Engineer: The target is an ArsR family transcriptional regulator from bacteria, a family of DNA-binding proteins that often respond to metal ions. The chain may be only one domain of the full protein. The binder is a nanobody, and both chains are numbered straight along the sequence, not by an antibody scheme.
Target: MNFEKLMCGIFGKKRYELLKFLCENADENGFIMIKISEIQSALDLSKPTIIATFKFLEEKKLFRRLKNGLYQIYIKEDI
Starting binder: DVQLQASGGGSVQAGGSLRLSCVASQNISNLIFIGWYRQVPGSQRERVALIFKESLIYAGSVEGRFTISRDNAKNSIYLQMNNLKPEDSAVYYCRALSGNDYWGQGTQVTVSS

Backbone model:
Amino acid sequence: MNFEKLMCGIFGKKRYELLKFLCENADENGFIMIKISEIQSALDLSKPTIIATFKFLEEKKLFRRLKNGLYQIYIKEDI
Amino acid sequence: DVQLQASGGGSVQAGGSLRLSCVASQNISNLIFIGWYRQVPGSQRERVALIFKESLIYAGSVEGRFTISRDNAKNSIYLQMNNLKPEDSAVYYCRALSGNDYWGQGTQVTVSS
């Protein structure tokens, strides 16, 4: 059983691609410099889909927007 | 502006291989993304393979068979297409994002059964 297939089943392929992108492109401190419009174009995702995914991560205390184009993934030890 | 010149298309039997090339007019390391899309008549262009910052993105239908790569010294990207199938027949387009969205001219790939 493949981890990626399971994650695609849970989140859908497009949302899984966004989550994977965020993890692959965060620096050692969790910072990601990217515009939503660039994500839309590259991953073929709607803006509402991207924003909903960001909100989901924010509600879990895993993600925050510092300013336009700058985001941070942060994971507390007790997740 | 980014100009993109795609080449390498052709006709091949099922199971065969082709390698597409795309030459960019500027340094490809400064692009937000660059990669390959394809279109069959009557359908929308679909993403095939993309270099997006530190990520490689593949369509599920080509994963394991196609490999995207780049040569920064030549401002070029490549698509190695192995184990080609008739459903891979399409016009393939090179696309780049660098503030604006740029498309190359298409190159025809035809796979006979």
Where does the binder sit?

Analyst: Mostly on helices, with a loop at one edge. The target offers a greasy patch (Phe21, Ile34, Ile39, Ala42, Leu43) beside acidic residues (Glu4, Glu17, Glu24, Asp27, Glu38), with Asn25 and Ser41 as polar spots and Lys13 and Lys20 nearby. In the starting binder, Phe52 in CDR2 covers the greasy patch, helped by Leu50, Ile57 and CDR1's Phe33. Framework Arg47 forms a salt bridge with target Glu17, while binder Glu63 sits near target Glu4, a pairing of like charges. Every contact and verdict here is a structure prediction model's view of the interface; none of it is a laboratory result.

Engineer: The first candidate is S55R/R95Y. Ser55, in CDR2, hydrogen-bonds to target Glu24 and Asn25; Arg95, in CDR3, only grazes target Ser41. Up, down or flat: predicted binding after S55R/R95Y?

Analyst: Down, by a large margin, in the prediction. The model no longer settles on an interface, so there are no new contacts to read. A bulky arginine may not fit where a small serine sat, but the two mutations came together and neither can be blamed alone. The starting design remains the current lead.

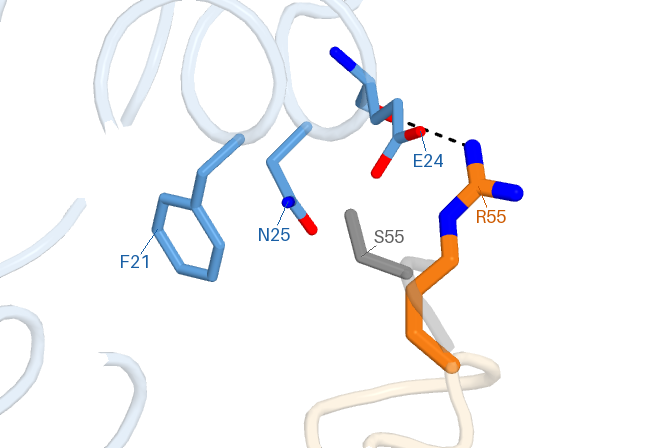
S55R in close-up, with the old side chain in gray, the new one in orange, and target residues Phe21, Glu24 and Asn25 in blue. Throughout, dashed lines are the polar contacts of just the one model drawn; the text counts only contacts that most of the models share.

Engineer: Next is R95H alone, at that same CDR3 arginine with its slight contact to target Ser41. Is the R95H variant predicted to be a stronger binder than the current lead?

Analyst: No, much weaker, by the model's estimate. Again no trustworthy interface emerges. The old contact is too slight to explain so large a drop, so the reason stays open. The lead is unchanged.

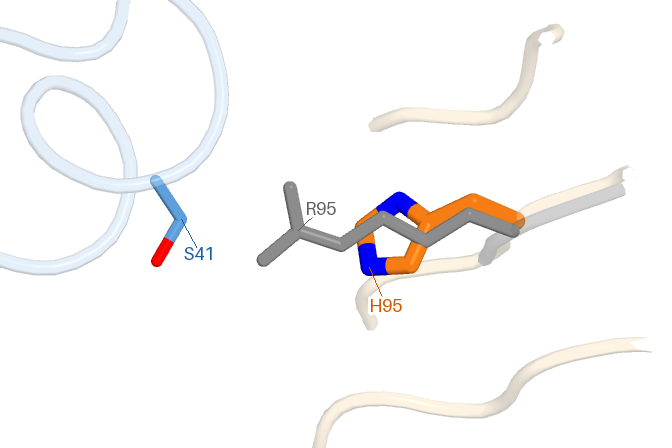
R95H laid onto the earlier design's pose, with target residue Ser41.

Engineer: Then F33V/E54Q. Phe33, in CDR1, rests against target Ser41 and Ala42. Glu54, in CDR2, sits against target Asn25 and hydrogen-bonds to it through its own backbone. Briefly: F33V/E54Q and predicted binding?

Analyst: Impairs it, a plain loss in the prediction. Val33 keeps Ala42 but gives up Ser41, while Gln54 keeps everything Glu54 had. Elsewhere, Arg47 loses a hydrogen bond to the backbone of Leu43, though Phe52 and Lys53 each gain a contact. The smaller valine may cover less of the target, but the pair isn't separated. The lead stays put.

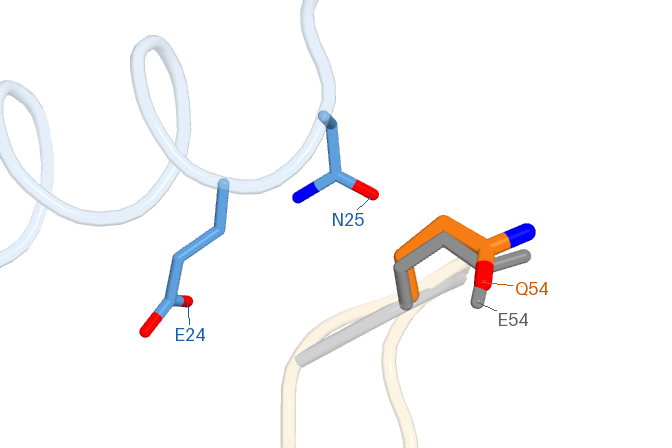
E54Q in close-up, with target residues Glu24 and Asn25.

Engineer: The next candidate is E54R, at the same CDR2 position beside target Asn25. Does the E54R variant gain or lose predicted affinity compared with the current lead?

Analyst: It gains affinity, a plain improvement in the prediction. The backbone hydrogen bond to Asn25 stays, and the arginine side chain adds hydrogen bonds to the backbone of Asn25 and Ala26. Lys53 also picks up one to the backbone of Met33. A likely reason is that a long, positively charged side chain suits this polar, partly acidic edge better than a negative one. E54R is carried forward as the current lead.

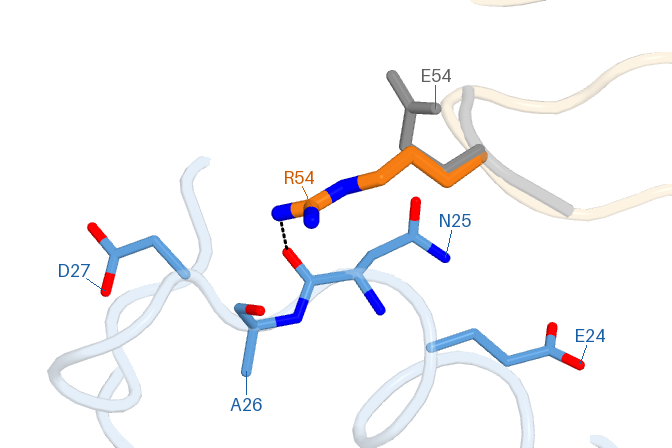
E54R in close-up, with target residues Glu24, Asn25, Ala26 and Asp27.

Engineer: Now R54N/R95T. Arg54 has those hydrogen bonds to Asn25 and Ala26, and Arg95 still just grazes Ser41. I'm worried R54N/R95T might wreck binding. Should I be?

Analyst: Yes, binding is predicted to worsen, and severely. The model has no firm placement for the variant. Asparagine is shorter and uncharged, so it may not replace arginine's reach, but R95H alone also fails, so R95T could be as much to blame. The current lead keeps both arginines.

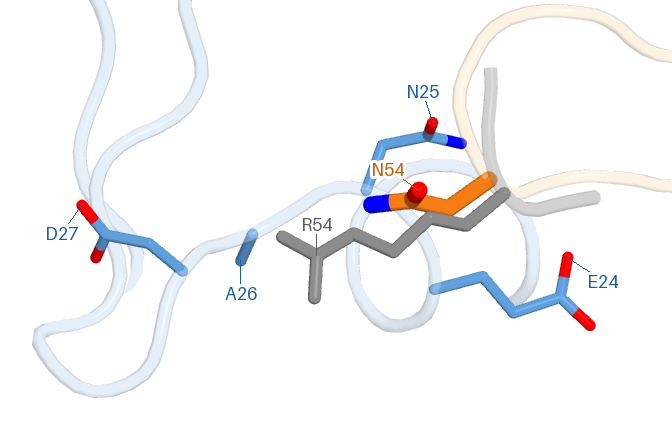
R54N in close-up, with target residues Glu24, Asn25, Ala26 and Asp27.

Engineer: Next is S55R by itself, on the lead that carries E54R. Ser55 still hydrogen-bonds to target Glu24 and Asn25. Up, down or flat: predicted binding after S55R?

Analyst: Down, and far down, as modelled. The interface can't be placed with any confidence. With no partner mutation, S55R is enough to cause the loss here. Size is the likely problem, since the added positive charge should, if anything, suit Glu24. The lead holds.

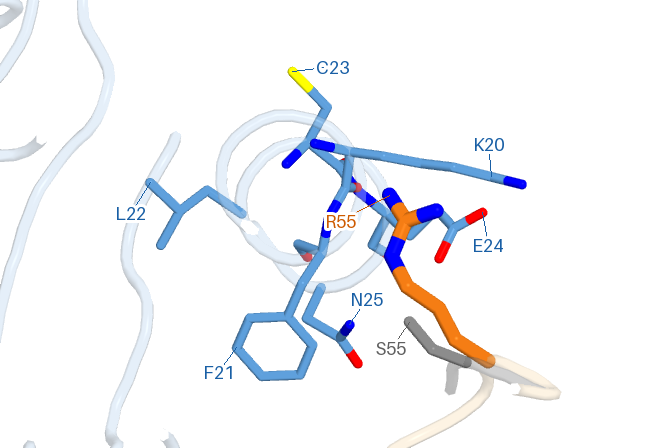
S55R laid onto the earlier design's pose, with target residues Lys20, Phe21, Leu22, Cys23, Glu24 and Asn25.

Engineer: Then F52I. Phe52, in CDR2, covers target Phe21, Ile34, Ile39, Ala42 and Leu43. Is the F52I variant predicted to be a stronger binder than the current lead?

Analyst: No, far weaker, in the prediction. Ile52 still meets Phe21, Ile34 and Ala42 and now Glu38, but it loses Ile39 and Leu43. Neighbouring CDR2 residues shift their contacts too, with Lys53 trading Phe21 for Asn25. Isoleucine is greasy but smaller and not aromatic, so it probably fills the patch less well. Phe52 stays in the lead.

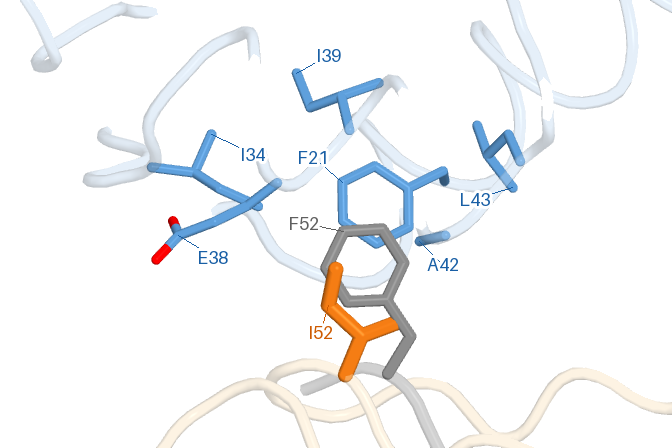
F52I in close-up, with target residues Phe21, Ile34, Glu38, Ile39, Ala42 and Leu43.

Engineer: S55Y is next, at the serine that hydrogen-bonds to target Glu24 and Asn25. Briefly: S55Y and predicted binding?

Analyst: Impairs it badly, according to the model, which finds no reliable interface. Tyrosine can still hydrogen-bond, so polarity alone doesn't seem to be enough; a large side chain may simply not fit. The lead is unchanged.

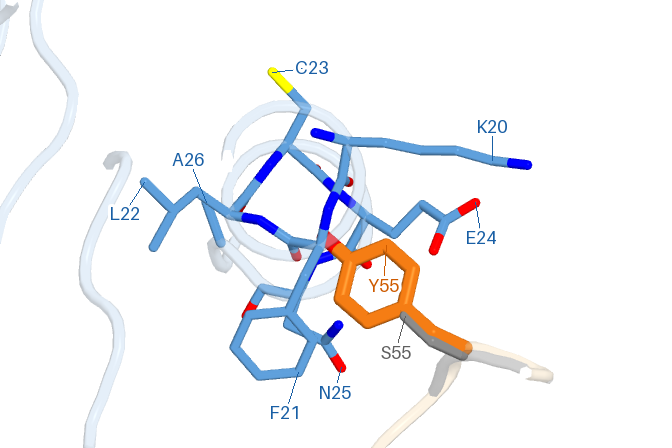
S55Y laid onto the earlier design's pose, with target residues from Lys20 to Ala26.

Engineer: The next candidate is F52P/K53G. Phe52 covers the greasy patch. Lys53, also in CDR2, lies against target Phe21 and Ile34 and hydrogen-bonds to the backbone of Met33. Does the F52P/K53G variant gain or lose predicted affinity compared with the current lead?

Analyst: It loses affinity, heavily, in the prediction, and the binding mode is left unresolved. Proline is small and rigid, a poor stand-in for a broad aromatic ring, so F52P is a reasonable suspect. K53G goes in at the same time, though, so the blame can't be assigned. Neither mutation is kept.

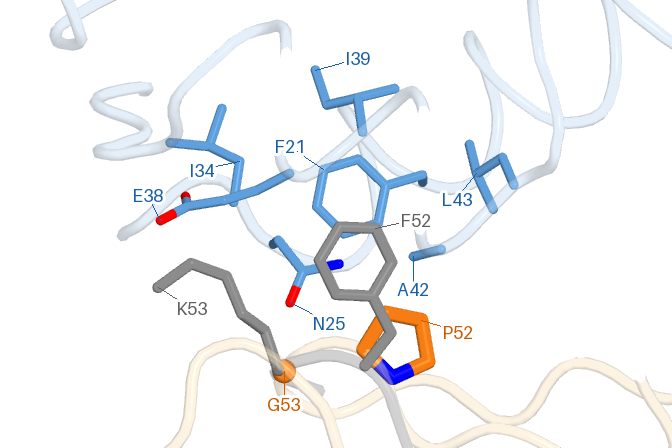
F52P and K53G laid onto the earlier design's pose, with target residues Phe21, Asn25, Ile34, Glu38, Ile39, Ala42 and Leu43.

Engineer: Now K53G/L97Y. Lys53 has the contacts just described, and Leu97, in CDR3, rests on target Glu38. I'm worried K53G/L97Y might wreck binding. Should I be?

Analyst: No, the prediction has it enhancing binding, by a plain margin. Gly53 keeps only a faint touch on Asn25, while Tyr97 now sits against Ser41. Tyrosine's polar, aromatic side chain may suit that mixed spot, but the contacts don't show which mutation helps. The result also says K53G can be tolerated in the right company. Both are carried forward, so the current lead now has E54R, K53G and L97Y.

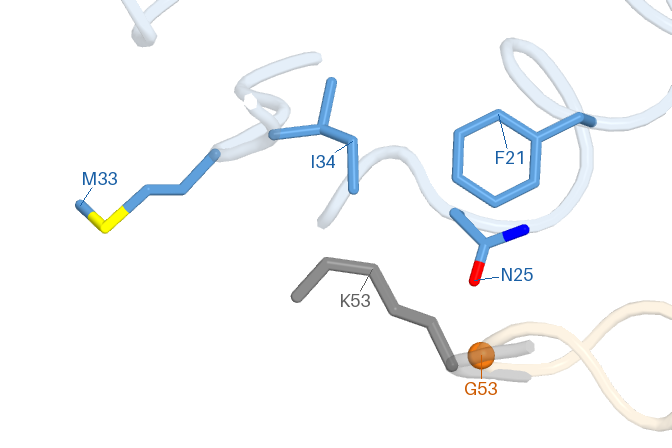
K53G in close-up, with target residues Phe21, Asn25, Met33 and Ile34.

Engineer: Next is L50T/F52M. Leu50, in CDR2, rests on target Ala42, next to Phe52's broad contact with the patch. Up, down or flat: predicted binding after L50T/F52M?

Analyst: Down, steeply, in the model's view. Thr50 hardly reaches Ala42. Met52 keeps Phe21, Ile34 and Ala42 and adds Glu38, but misses Ile39 and Leu43, just as isoleucine does. Arg47 also loses its hydrogen bond to the backbone of Ala42. Less greasy coverage is the likely reason, with the shares of the two mutations unknown. The lead stands.

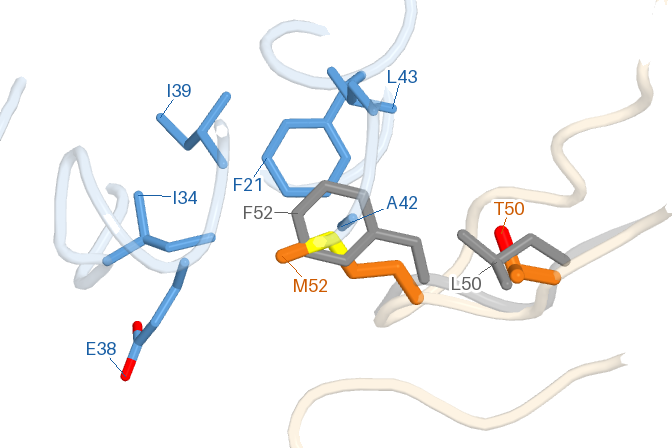
F52M and L50T in close-up, with target residues Phe21, Ile34, Glu38, Ile39, Ala42 and Leu43.

Engineer: Then F52I/G53F, which moves the aromatic ring one position along. Phe52 covers the patch and Gly53 just brushes target Asn25. Is the F52I/G53F variant predicted to be a stronger binder than the current lead?

Analyst: No, it is predicted to be much weaker, and the model can't commit to an interface. A ring at position 53 evidently doesn't make up for losing the one at 52. F52I is already costly alone in an earlier lead, so it may account for much of this, but G53F isn't tested separately. The lead keeps Phe52 and Gly53.

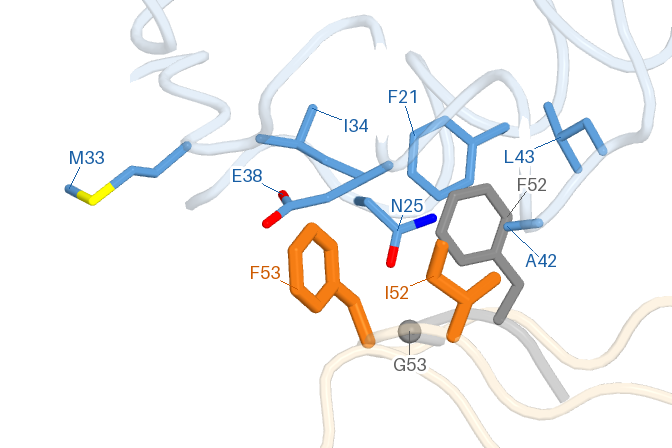
F52I and G53F in close-up, with target residues Phe21, Asn25, Met33, Ile34, Glu38, Ala42 and Leu43.

Engineer: I57F comes next. Ile57, near the end of CDR2, lies against target Glu17 in the current lead. Briefly: I57F and predicted binding?

Analyst: Improves it, a plain gain in the prediction. Phe57 keeps Glu17 and adds Lys20, Phe21 and Leu43. The larger greasy side chain probably covers more of the target, including two hydrophobic residues. I57F joins E54R, K53G and L97Y in the current lead.

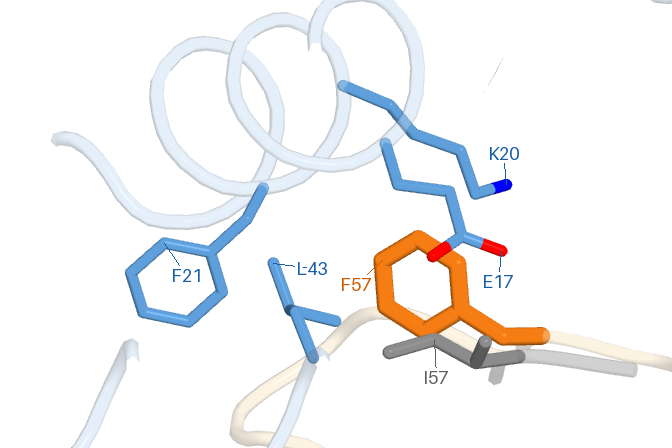
I57F in close-up, with target residues Glu17, Lys20, Phe21 and Leu43.

Engineer: The next candidate is I32Y. Ile32, in CDR1, rests on target Glu38. Does the I32Y variant gain or lose predicted affinity compared with the current lead?

Analyst: It loses affinity, a plain drop in the prediction. Tyr32 still rests on Glu38, so the contacts don't explain the loss. The larger side chain may fit less comfortably, but that is a guess. Ile32 stays.

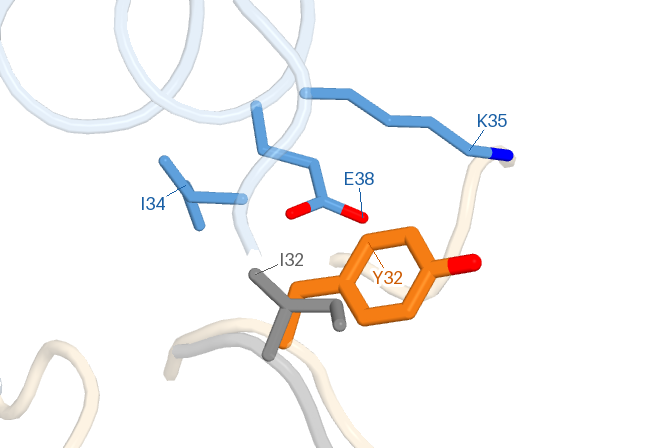
I32Y in close-up, with target residues Ile34, Lys35 and Glu38.

Engineer: Now L56T. Leu56, in CDR2, hydrogen-bonds to target Lys20 through its own backbone. I'm worried L56T might wreck binding. Should I be?

Analyst: No, it is predicted to leave binding alone. Thr56 makes the same backbone hydrogen bond to Lys20. Since that contact doesn't depend on the side chain, swapping a greasy one for a polar one probably matters little. With no gain, the lead keeps Leu56.

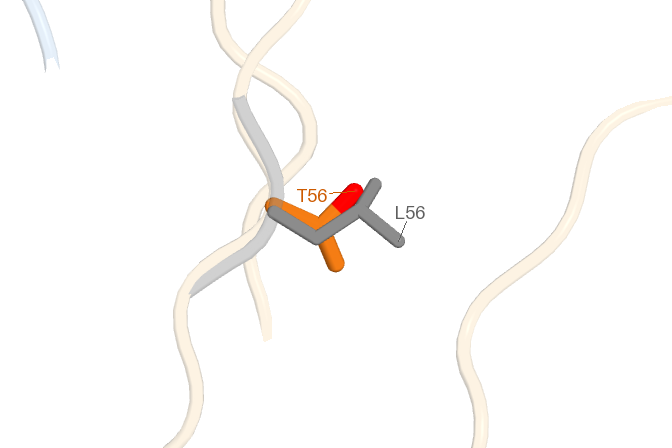
L56T in close-up, with no target residue close enough to be drawn.

Engineer: Next is F33Y/F57V. Phe33 rests on target Ser41 and Ala42; Phe57 covers Glu17, Lys20, Phe21 and Leu43. Up, down or flat: predicted binding after F33Y/F57V?

Analyst: Down, by a large margin, as computed. Tyr33 keeps both its contacts and adds a hydrogen bond to Ser41, but Val57 reaches only Leu43. The Leu56 backbone bond to Lys20 and Tyr97's contact with Ser41 also disappear. The smaller side chain at 57 is the likelier cause, though F33Y isn't cleared. The lead is unchanged.

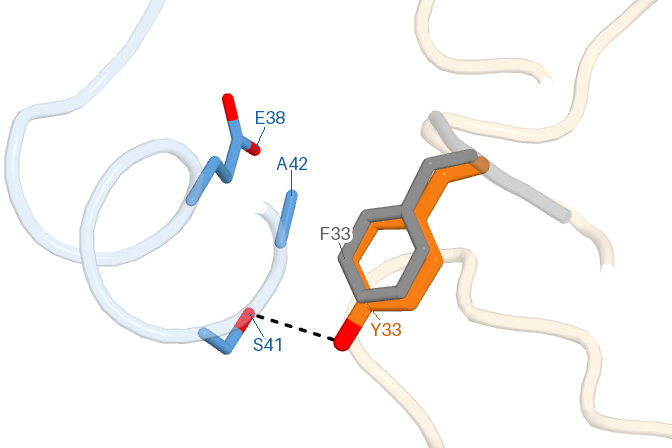
F33Y in close-up, with target residues Glu38, Ser41 and Ala42.

Engineer: Then F57M, at the phenylalanine that touches Glu17, Lys20, Phe21 and Leu43. Is the F57M variant predicted to be a stronger binder than the current lead?

Analyst: No, the two are predicted to be equivalent. Met57 touches the same four residues, and Tyr58 gains a backbone hydrogen bond to Lys13. A long, greasy side chain seems to serve here even without a ring. Phe57 remains in the lead.

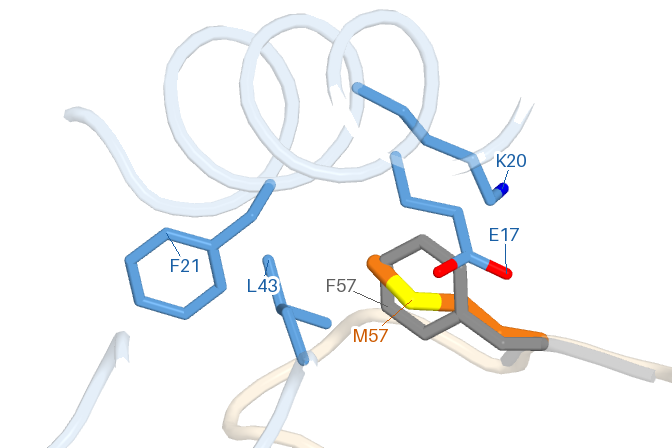
F57M in close-up, with target residues Glu17, Lys20, Phe21 and Leu43.

Engineer: L50I is next, at the CDR2 leucine resting on target Ala42. Briefly: L50I and predicted binding?

Analyst: No effect, in the prediction. Ile50 rests on Ala42 just as leucine does, and the two are alike in size and greasiness. The lead keeps Leu50.

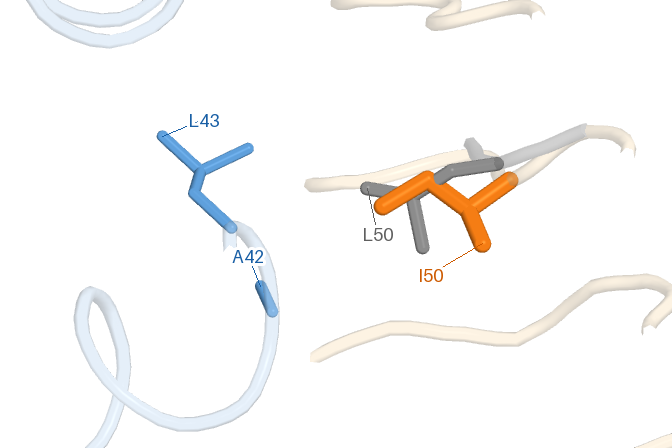
L50I in close-up, with target residues Ala42 and Leu43.

Engineer: And I32V/F57H? Ile32 rests on target Glu38, and Phe57 has its four contacts. Does the I32V/F57H variant gain or lose predicted affinity compared with the current lead?

Analyst: It loses affinity, a plain drop in the prediction. Val32 keeps Glu38, but His57 loses Phe21, and the hydrogen bonds from Ser55 to Glu24 and from Leu56 to Lys20 go too. Arg47 gains a salt bridge with Asp44, and Arg54 gains hydrogen bonds, without rescuing the result. Histidine is more polar than phenylalanine and probably suits the greasy contact less, though I32V may contribute. The lead stays as it was.

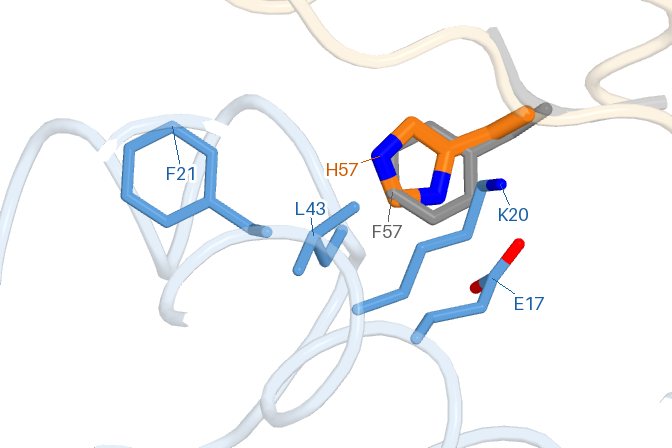
F57H in close-up, with target residues Glu17, Lys20, Phe21 and Leu43.

Engineer: So which design comes out on top overall?

Analyst: The one carrying E54R, K53G, L97Y and I57F. It is predicted to bind far better than the starting design, with a confidently modelled interface, though whether it really binds is unknown.
Final binder: DVQLQASGGGSVQAGGSLRLSCVASQNISNLIFIGWYRQVPGSQRERVALIFGRSLFYAGSVEGRFTISRDNAKNSIYLQMNNLKPEDSAVYYCRAYSGNDYWGQGTQVTVSS

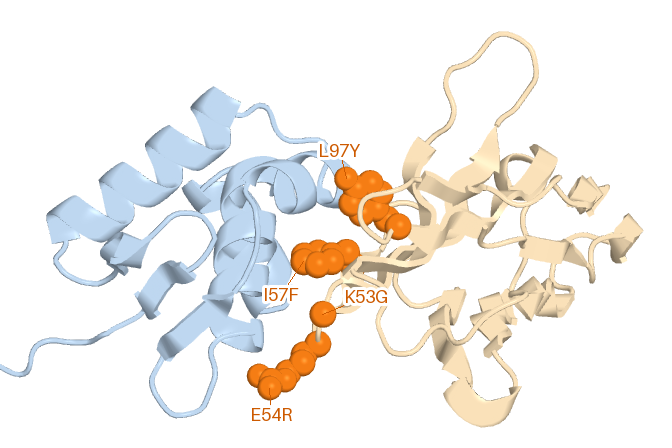
The whole final complex, with the target in pale blue, the binder in pale orange, and the side chains that differ from the start as orange spheres.

Engineer: What does this target want from a binder?

Analyst: Above all, the predictions favor a phenylalanine at position 52 over the patch of Phe21, Ile34, Ile39, Ala42 and Leu43. Isoleucine alone costs a great deal there, and methionine and proline fail in company. Position 57 favors a large greasy side chain: phenylalanine and methionine do equally well, while valine and histidine appear only in losing pairs. Position 50 accepts leucine or isoleucine against Ala42; threonine looks doubtful.

At the polar edge, the predictions favor arginine at 54, hydrogen-bonding to the target's backbone around Asn25 and Ala26, and a small serine at 55, where both arginine and tyrosine are badly received. Arg95 is best left alone: R95H is a large loss, and in the final model Arg95 hydrogen-bonds to the backbone of Ser41. Glycine at 53 and tyrosine at 97 work as a pair, with the credit unassigned.

In CDR1, Ile32 is favored over tyrosine, and Phe33 is the safer choice, since its replacements are tested only in pairs. Position 56 tolerates a swap because its contact comes from the backbone. Arg47 answers the acidic Glu17, whereas Glu63 still faces Glu4 with like charge, a weakness no candidate addresses. What to avoid, then, is shrinking the greasy contacts at 52 and 57, crowding position 55, and adding negative charge beside the target's acidic residues.